# Substitutions in a nanobody against a quercetin 2,3-dioxygenase cupin domain

The surface this nanobody covers is made of strands and neighboring loops, where charged side chains lie among aliphatic and aromatic ones. It belongs to a quercetin 2,3-dioxygenase C-terminal cupin domain-containing protein from Flavobacteriia, and the sequence shown may be one domain of that protein. All structures and binding changes here come from computation, with nothing measured in the lab.

Target sequence: MHNDLALDVITFKVANSYKTNYETKENDSNKLIHRAYFKSNVLIVSDAISKDYSQIDTFVIYICTEVFVKVLLENKEYELAMGETILIPASIKKLELVPEKKSKLLEVYL

Starting nanobody (VHH): EVQLVESGGGVVQPGGSLRLSCAASGSIFSASALAWYRQAPGKQRELVALITAMGWIKSADSVKGRFTISRVNAKDTVYLQMNSLRPEDTALYYCYMQYNGIVTLLEYWGQGTLVTVSS

Backbone model:
Amino acid sequence: MHNDLALDVITFKVANSYKTNYETKENDSNKLIHRAYFKSNVLIVSDAISKDYSQIDTFVIYICTEVFVKVLLENKEYELAMGETILIPASIKKLELVPEKKSKLLEVYL
Amino acid sequence: EVQLVESGGGVVQPGGSLRLSCAASGSIFSASALAWYRQAPGKQRELVALITAMGWIKSADSVKGRFTISRVNAKDTVYLQMNSLRPEDTALYYCYMQYNGIVTLLEYWGQGTLVTVSS
Repeated sequence: MHNDLALDVITFKVANSYKTNYETKENDSNKLIHRAYFKSNVLIVSDAISKDYSQIDTFVIYICTEVFVKVLLENKEYELAMGETILIPASIKKLELVPEKKSKLLEVYL
Repeated sequence: EVQLVESGGGVVQPGGSLRLSCAASGSIFSASALAWYRQAPGKQRELVALITAMGWIKSADSVKGRFTISRVNAKDTVYLQMNSLRPEDTALYYCYMQYNGIVTLLEYWGQGTLVTVSS
């Protein structure tokens, strides 16, 4: 009899905690997982973004999880389609992300 | 503290021209994306034109060929050259600046400058 109540309490607690701690804003780096040895953010790219990484000393990995984004560097352009990954060396501090339509990236760094 | 100060609004006849200016303060201007938005009475605020730190430009379809956004980083200033103005361009025009670092988003809005296009 009380097993049903215990299950309901556990399910409700997890769902509320997850809901309360999650928020997303378009064109912003939304925190997903931040740990001592790596951090990951979700970017919902709906318009062109100018990223400035001068405040970190690590490389950045982008993983395109939806649609497609162009990654613009000083004099080079890379296309990043869904399922593709690109590593941005730590020496590159500025880049631009240009979508054709709303796209989603994971942004991973140390 | 970053402040955005618009100027250049006014009253102009259809077919006329205006140049809006927005002066910014602070060291983050050159790394930031800049934009002009407008809001007409009873309507939602809409993007007019955007220019990124590296100079990539997007304009609303309704103003393409008539409005040109530009920036001069040495002056911390973004401009909107508005040509062939129409009555439907009447609105309050806002300057917008966005700095996008690692998990740091800073957004700044000006107070707006009024553009009235009337015959």

Residues are numbered sequentially along each chain, without an antibody numbering scheme. The starting binder meets the target mainly through its CDR2 and CDR3 loops. Every substitution is in the binder, and each design is made from and compared with the baseline, the best design so far.

## Design 1: Q98H/Y99T

What happens when CDR3 takes Q98H/Y99T?

Result: Predicted affinity falls sharply, and the binder has no reliable placement. In the baseline, binder Q98 only grazes target N27, while Y99 packs against target D52 and hydrogen-bonds to it. Threonine may be too short to do the same, although the histidine could also contribute.

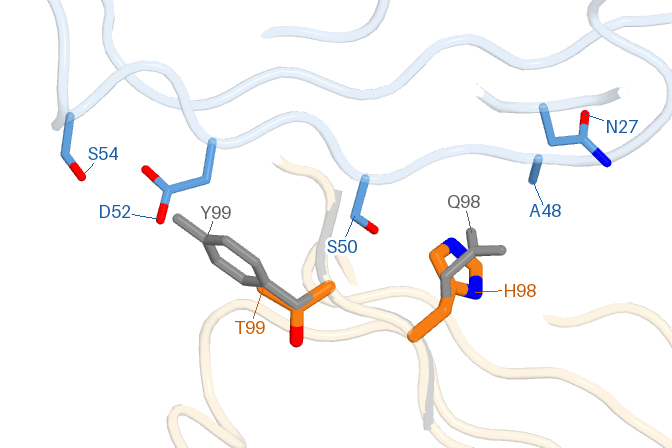
Q98H/Y99T laid onto the baseline pose near target N27 and D52, with old side chains gray, new ones orange and target residues blue. Here and below, any dashes link polar atoms that lie close in one sampled model; the text follows the consensus of the predictions, so the two can differ.

## Design 2: K58Y/N100F/V103R

How does the binder respond to K58Y in CDR2 with N100F/V103R in CDR3?

Result: Predicted binding is much weaker, with no dependable complex. Tyrosine cannot form binder K58's salt bridge to target D47. Baseline N100 hydrogen-bonds to target K51 and the backbone of N27, which a phenylalanine side chain cannot do. Binder V103 has only marginal contacts to lose.

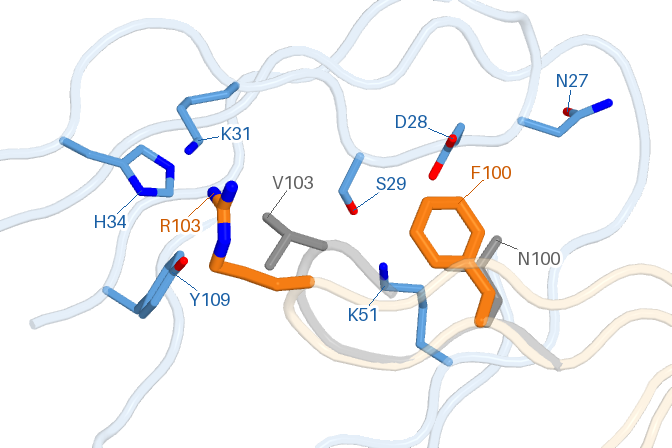
N100F/V103R laid onto the baseline pose near target N27, S29, K51 and Y109.

## Design 3: A31V/K58S/Y99T

What follows from A31V/K58S/Y99T, one substitution in each CDR?

Result: The set is predicted to be very damaging, and the pose is uncertain. Binder A31 lies loosely beside target S50, D52 and K94. The likelier costs are the charge that pairs with target D47 and the ring that rests on target D52.

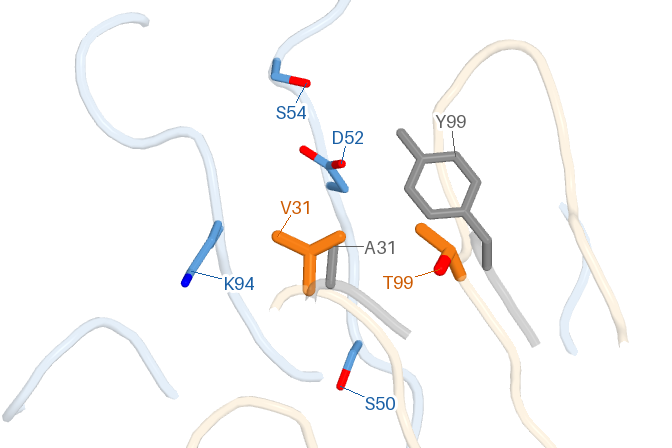
A31V/Y99T with target S50, D52 and K94.

## Design 4: A31L/Y99R/I102G

How does A31L/Y99R/I102G compare with the baseline?

Result: Predicted affinity is far lower, and no convincing pose emerges. Binder I102 packs against target Y53, I56, E107 and Y109, and glycine has no side chain to fill that space. Arginine at 99 could in principle pair with target D52, but it does not rescue this combination.

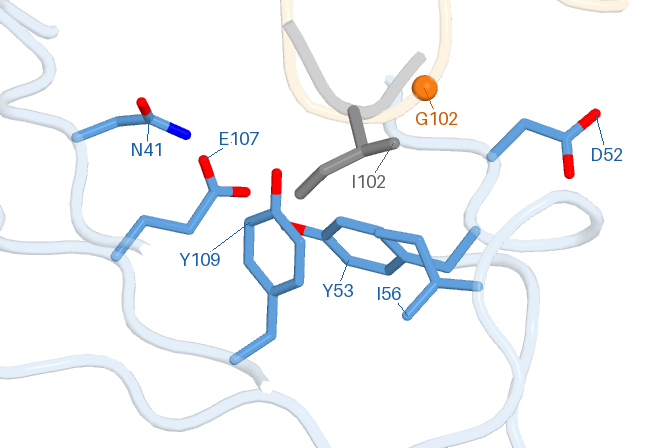
I102G with target Y53, I56, E107 and Y109.

## Design 5: G55F/Y99F/N100Q

What is the effect of G55F in CDR2 with Y99F/N100Q?

Result: This is computed to be highly unfavorable, leaving the binder's position unresolved. Y99F removes the hydroxyl available to target D52, and N100Q lengthens a side chain fitted against target I49 and K51. Binder G55 only skims target E96, but a ring there might strain the loop.

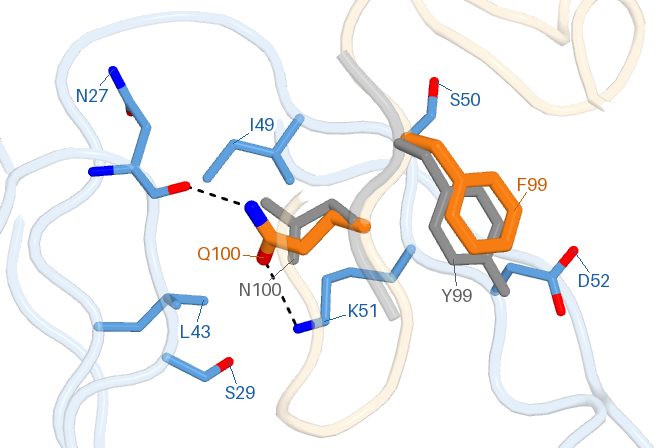
N100Q/Y99F with target N27, I49, K51 and D52.

## Design 6: A53F/N100G

What does A53F/N100G do to the interface?

Result: Predicted affinity drops steeply, without a trustworthy pose. The backbone of binder A53 hydrogen-bonds to target S50 and E96, a close approach that may leave no room for a ring. Glycine at 100 gives up the asparagine's side-chain bonds and may loosen its backbone pairing with target D52.

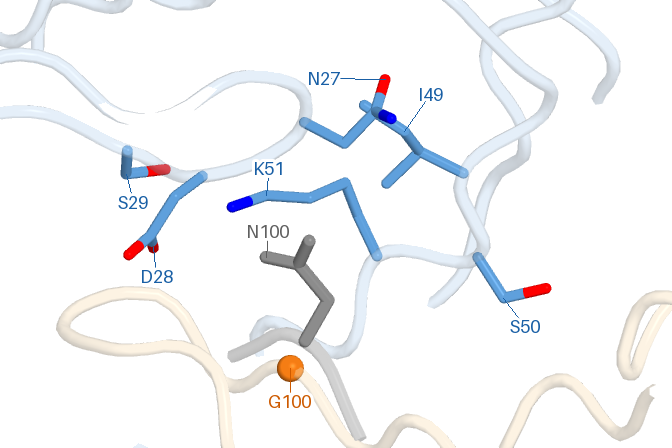
N100G laid onto the baseline pose near target N27, I49 and K51.

## Design 7: N100D/L105G

How does CDR3 fare with N100D/L105G?

Result: Predicted binding is far weaker, and the complex is poorly defined. Aspartate resembles asparagine in shape but cannot donate a side-chain hydrogen bond to the backbone of target N27. Binder L105 packs on target K25 and D28, and glycine there may make the loop too flexible.

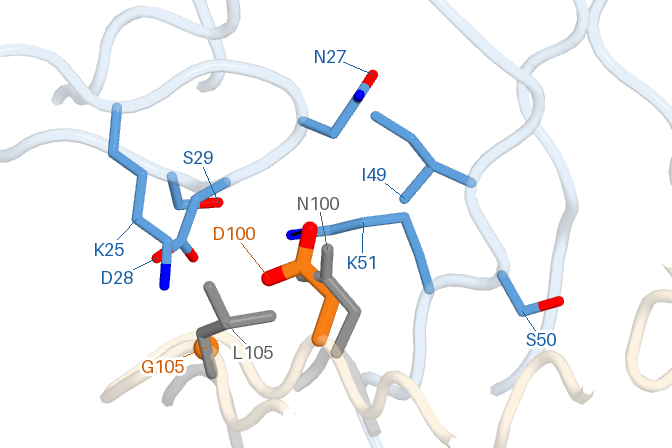
N100D/L105G with target K25, N27, D28 and K51.

## Design 8: A53S/M54Y/Y99K

What comes of A53S/M54Y in CDR2 with Y99K?

Result: Predicted affinity is much lower, with no settled placement. Baseline M54 lies against target L73, K94, L95 and E96, and tyrosine brings a hydroxyl to this partly nonpolar patch. Binder positions 53 and 99 also lose their original side chains, so the cause cannot be singled out.

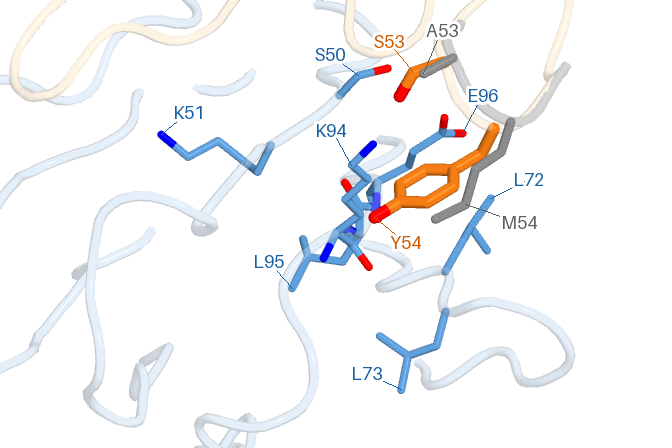
M54Y/A53S laid onto the baseline pose near target S50, L73, K94 and E96.

## Design 9: A53T/K58R

What happens when CDR2 takes A53T/K58R?

Result: The pair is predicted to be severely damaging and yields no credible pose. Arginine keeps the positive charge facing target D47, so suspicion falls on threonine crowding the backbone bonds to target S50 and E96. Arginine's different shape remains a possible cause.

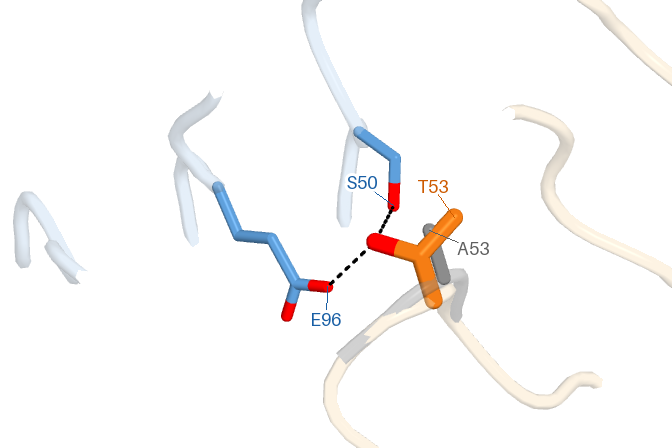
A53T with target S50 and E96.

## Design 10: A31T/M54F/I102H

What follows from A31T/M54F/I102H, spread over all three CDRs?

Result: Predicted affinity rises, and this design becomes the baseline. Binder F54 keeps the methionine's contacts, including the backbone bond to target E96, and also reaches target L72 and E74. A broad nonpolar ring plausibly covers this patch more fully.

Binder H102 still packs on target Y53, I56 and Y109, trading target E107 for Q55. Binder T31 now packs on target K94. The substitutions arrive together, so none can claim the gain alone.

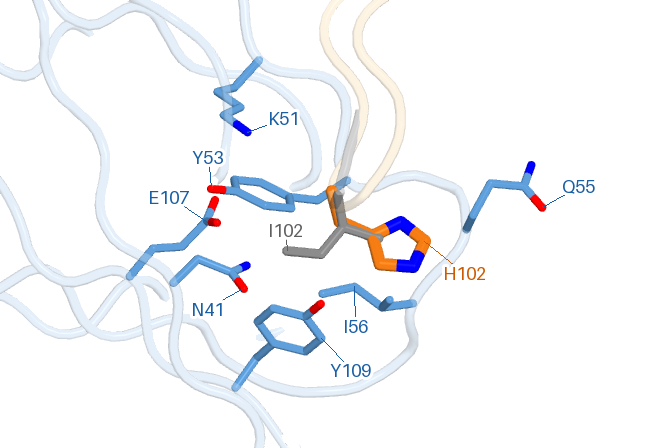
I102H with target Y53, Q55, I56, E107 and Y109.

## Design 11: F54N/E107S

How does F54N/E107S compare with the baseline?

Result: Predicted binding becomes much weaker, and the pose is no longer reliable. Small, polar asparagine is probably a poor substitute for a ring against target L72, L73 and L95. Serine also removes the charge behind the salt bridge from binder E107, in CDR3, to target K25.

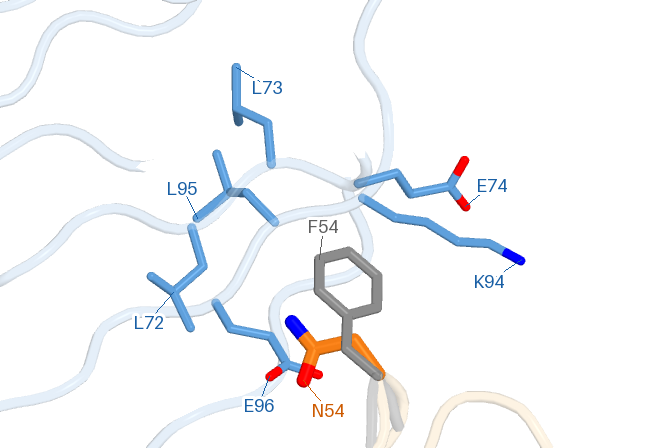
F54N laid onto the baseline pose near target L72, L73, L95 and E96.

## Design 12: A33R/N100Q

What is the effect of A33R in CDR1 with N100Q?

Result: The combination is computed to be strongly unfavorable, with no clear docking position. Binder A33 just brushes target S50, and arginine may be too large for the gap. Glutamine at 100 may again hold its amide out of register with target N27 and K51.

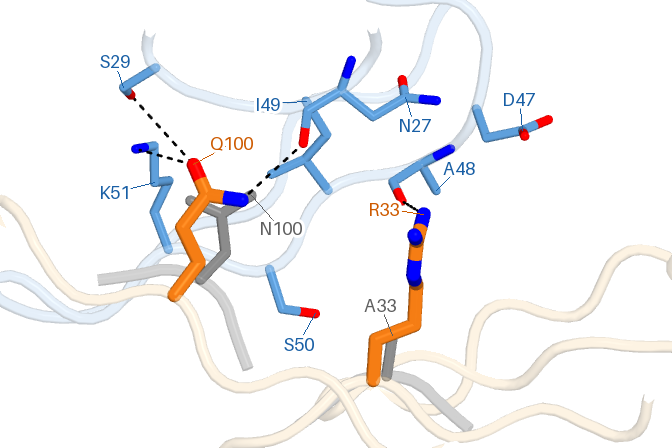
N100Q/A33R with target N27, A48, S50 and K51.

## Design 13: A33N/H102L

How does the binder respond to A33N/H102L?

Result: Predicted affinity is lower, so the baseline stays. Binder N33 gains hydrogen bonds to target S50 and the backbone of A48. Binder L102 packs much as the original isoleucine does, exchanging target Q55 for E107, and its backbone bonds to target S29 and K51. These contacts do not explain the decline, and they show that added hydrogen bonds need not improve a prediction.

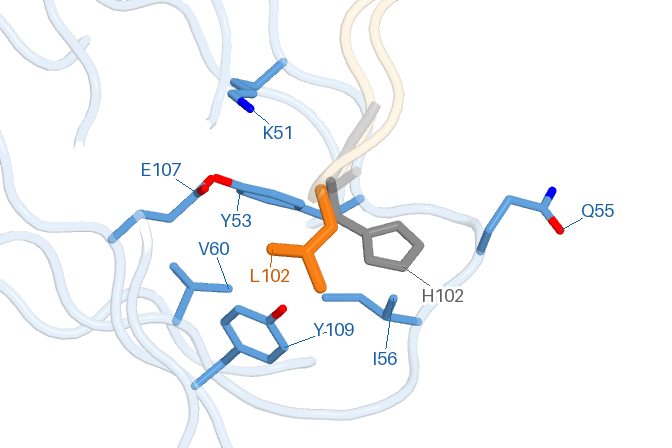
H102L with target K51, Y53, I56, E107 and Y109.

## Design 14: T52I/A53S/V103T

What does T52I/A53S/V103T do to the interface?

Result: Predicted affinity falls a long way, and the binder adopts a different pose. Baseline T52 hydrogen-bonds to target E96, whereas I52 has no hydroxyl and packs on target K70, E77 and V98. Binder S53 bonds to target E77 in place of S50 and E96, and T103 makes no lasting contact. The original bonds to E96 may help hold CDR2 in register.

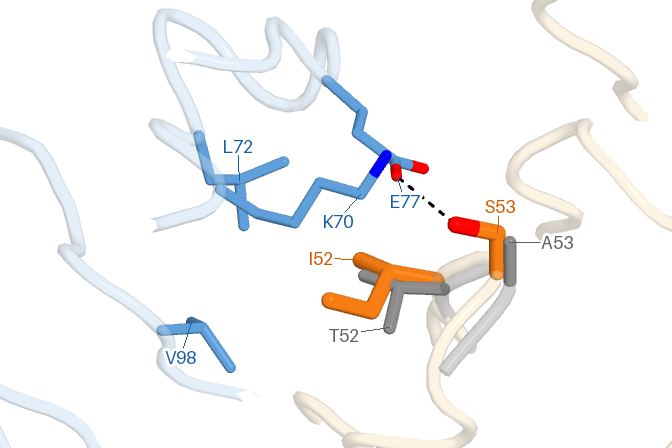
T52I/A53S with target K70, L72, E77 and V98, the old binder laid onto the new pose.

## Design 15: F54L/H102I/L105R

What comes of F54L/H102I/L105R?

Result: Predicted binding is far weaker. Binder L54 keeps its backbone bond to target E96 but loses target L72, K94 and L95, although binder W56 picks up L72. Binder I102 makes the same contacts as the leucine in design 13.

Binder R105 leaves target K25 and hydrogen-bonds to the backbone of target N27, while binder N100 loses its bonds to that backbone and to target K51. The arginine may be competing with the asparagine, adding to the cost of reduced packing at 54.

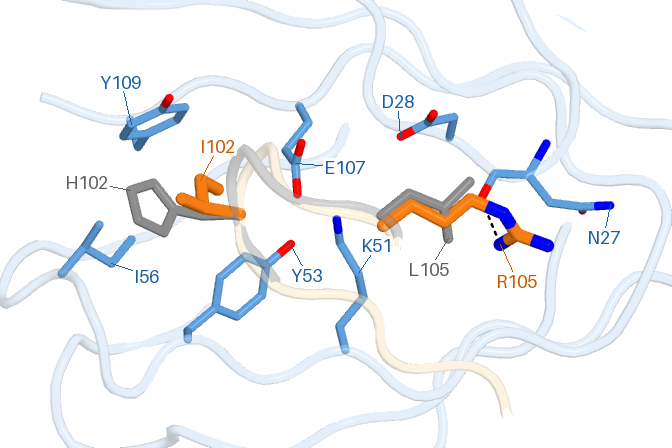
H102I/L105R with target N27, D28, Y53, I56 and Y109.

## Design 16: L50P/Q98G/H102R

How does the binder fare with L50P in CDR2 and Q98G/H102R?

Result: These substitutions are predicted to be very damaging, and the pose is indeterminate. Binder L50 has little contact with target D47 and A48, as does Q98 with target N27, so proline and glycine may act by disturbing the binder's own structure. Arginine may also fit poorly where H102 rests among target Y53, I56 and Y109.

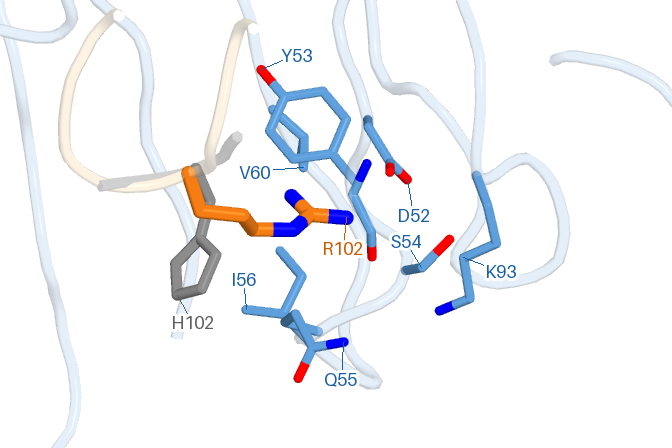
H102R laid onto the baseline pose near target Y53, Q55 and I56.

## Design 17: Q98R/G101S

What happens when CDR3 takes Q98R/G101S?

Result: Predicted binding is stronger, and both substitutions enter the baseline. Where Q98 only grazes target N27, binder R98 hydrogen-bonds to the backbone of target A48, a job suited to a long donor. Binder S101 keeps the glycine's backbone bond to target K51 and may stiffen the loop.

Nearby, binder H102 gains a backbone bond to target N41 and leaves target Q55, while binder N100 loses its hydrogen bond to target K51. The benefit cannot be divided between the two substitutions.

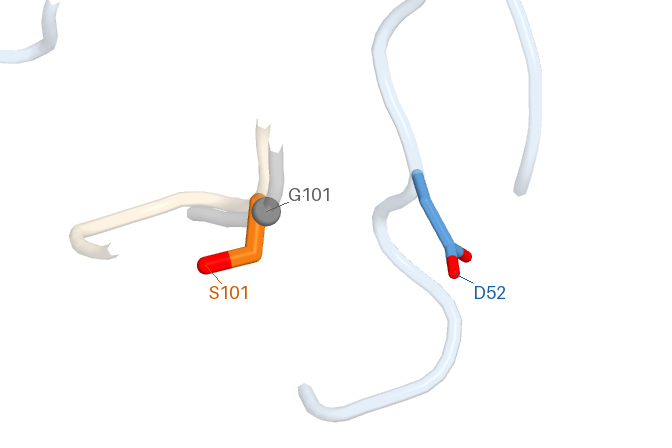
G101S with target D52.

## Design 18: T31A/V103I/L105A

How does T31A/V103I/L105A compare with the baseline?

Result: Predicted affinity is higher, and all three substitutions are carried forward. Binder T31 has only light contacts in the baseline, and the restored alanine packs on target D52. Binder I103 remains peripheral, like the valine. Binder A105 gives up leucine's packing on target K25 and D28 for a backbone bond to D28, and the backbone of binder H102 now bonds to target Y109. The smaller side chain at 105 may let CDR3 settle closer, though its effect is not isolated.

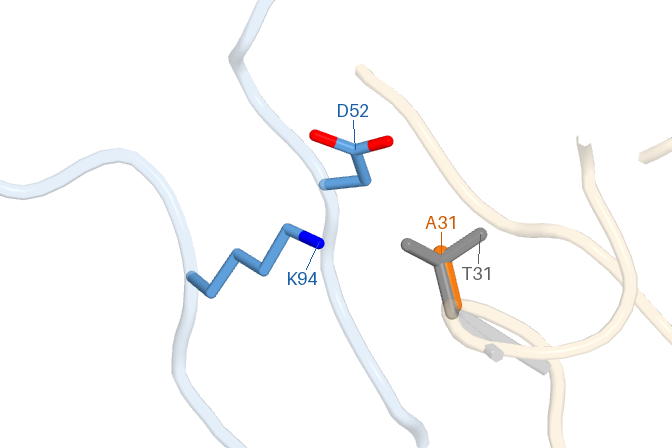
T31A with target D52 and K94.

## Design 19: A53L/Y99K/N100I

What follows from A53L/Y99K/N100I?

Result: The set is computed to be highly unfavorable and gives no dependable pose, so the baseline stays. Leucine adds bulk beside target S50 and E96, lysine replaces the ring on target D52, and isoleucine lacks the amide that can bond to the backbone of target N27. Any of these could contribute.

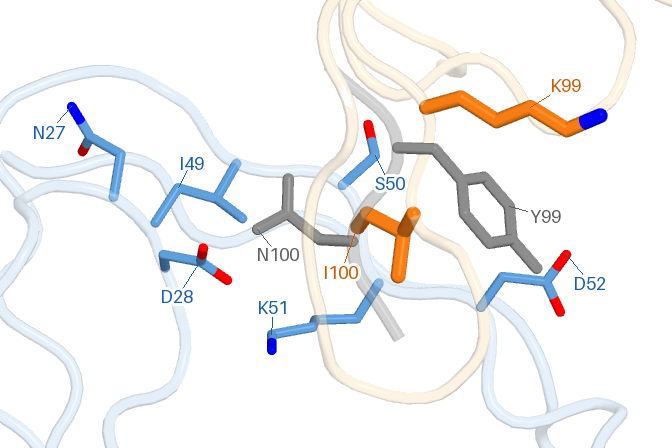
N100I/Y99K with target N27, I49, K51 and D52.

## The final design: M54F/Q98R/G101S/I102H/V103I/L105A

Design 18 is the best overall, with a confidently modelled interface and far higher predicted affinity than the start. It combines the changes from designs 10, 17 and 18, with position 31 back at alanine.

Final sequence: EVQLVESGGGVVQPGGSLRLSCAASGSIFSASALAWYRQAPGKQRELVALITAFGWIKSADSVKGRFTISRVNAKDTVYLQMNSLRPEDTALYYCYMRYNSHITALEYWGQGTLVTVSS

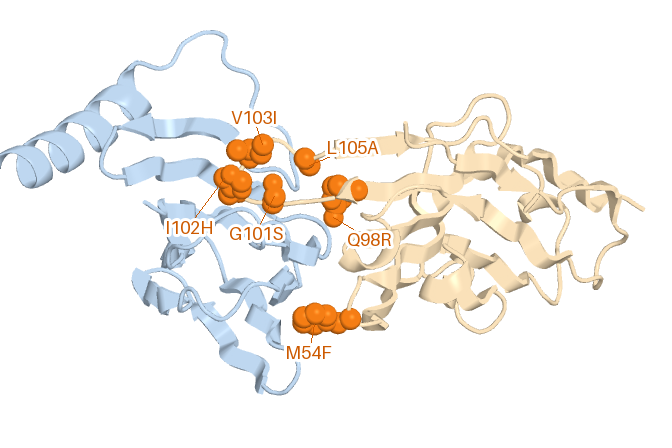
The final complex, with the target pale blue, the binder pale orange and side chains that differ from the start as orange spheres.

## What this target wants from a binder

These preferences are inferences, since no substitution is tested alone. In CDR2, the predictions favor binder T52 as a hydrogen-bond partner for target E96, a small alanine at 53 beside target S50 and E96, and phenylalanine at 54 across the target's L72–E74 and K94–E96 stretches. Binder W56 supplies packing on target A48 and V98, and K58 pairs with target D47.

In CDR3, they favor the long donor R98 reaching target A48, the ring and hydroxyl of Y99 on target D52, and the short amide of N100 beside target N27, I49 and K51. Histidine suits 102, among target Y53, I56 and Y109. Small residues at 101 and 105, serine and alanine, accompany backbone bonds to target K51 and D28, while binder E107 supplies a negative charge for target K25.

The predictions argue against enlarging binder A53 or replacing K58, Y99 or N100, since every design that does so fares much worse, even with conservative substitutions. They also discourage trading binder F54 for a smaller side chain and placing glycine or arginine at 102 or 105.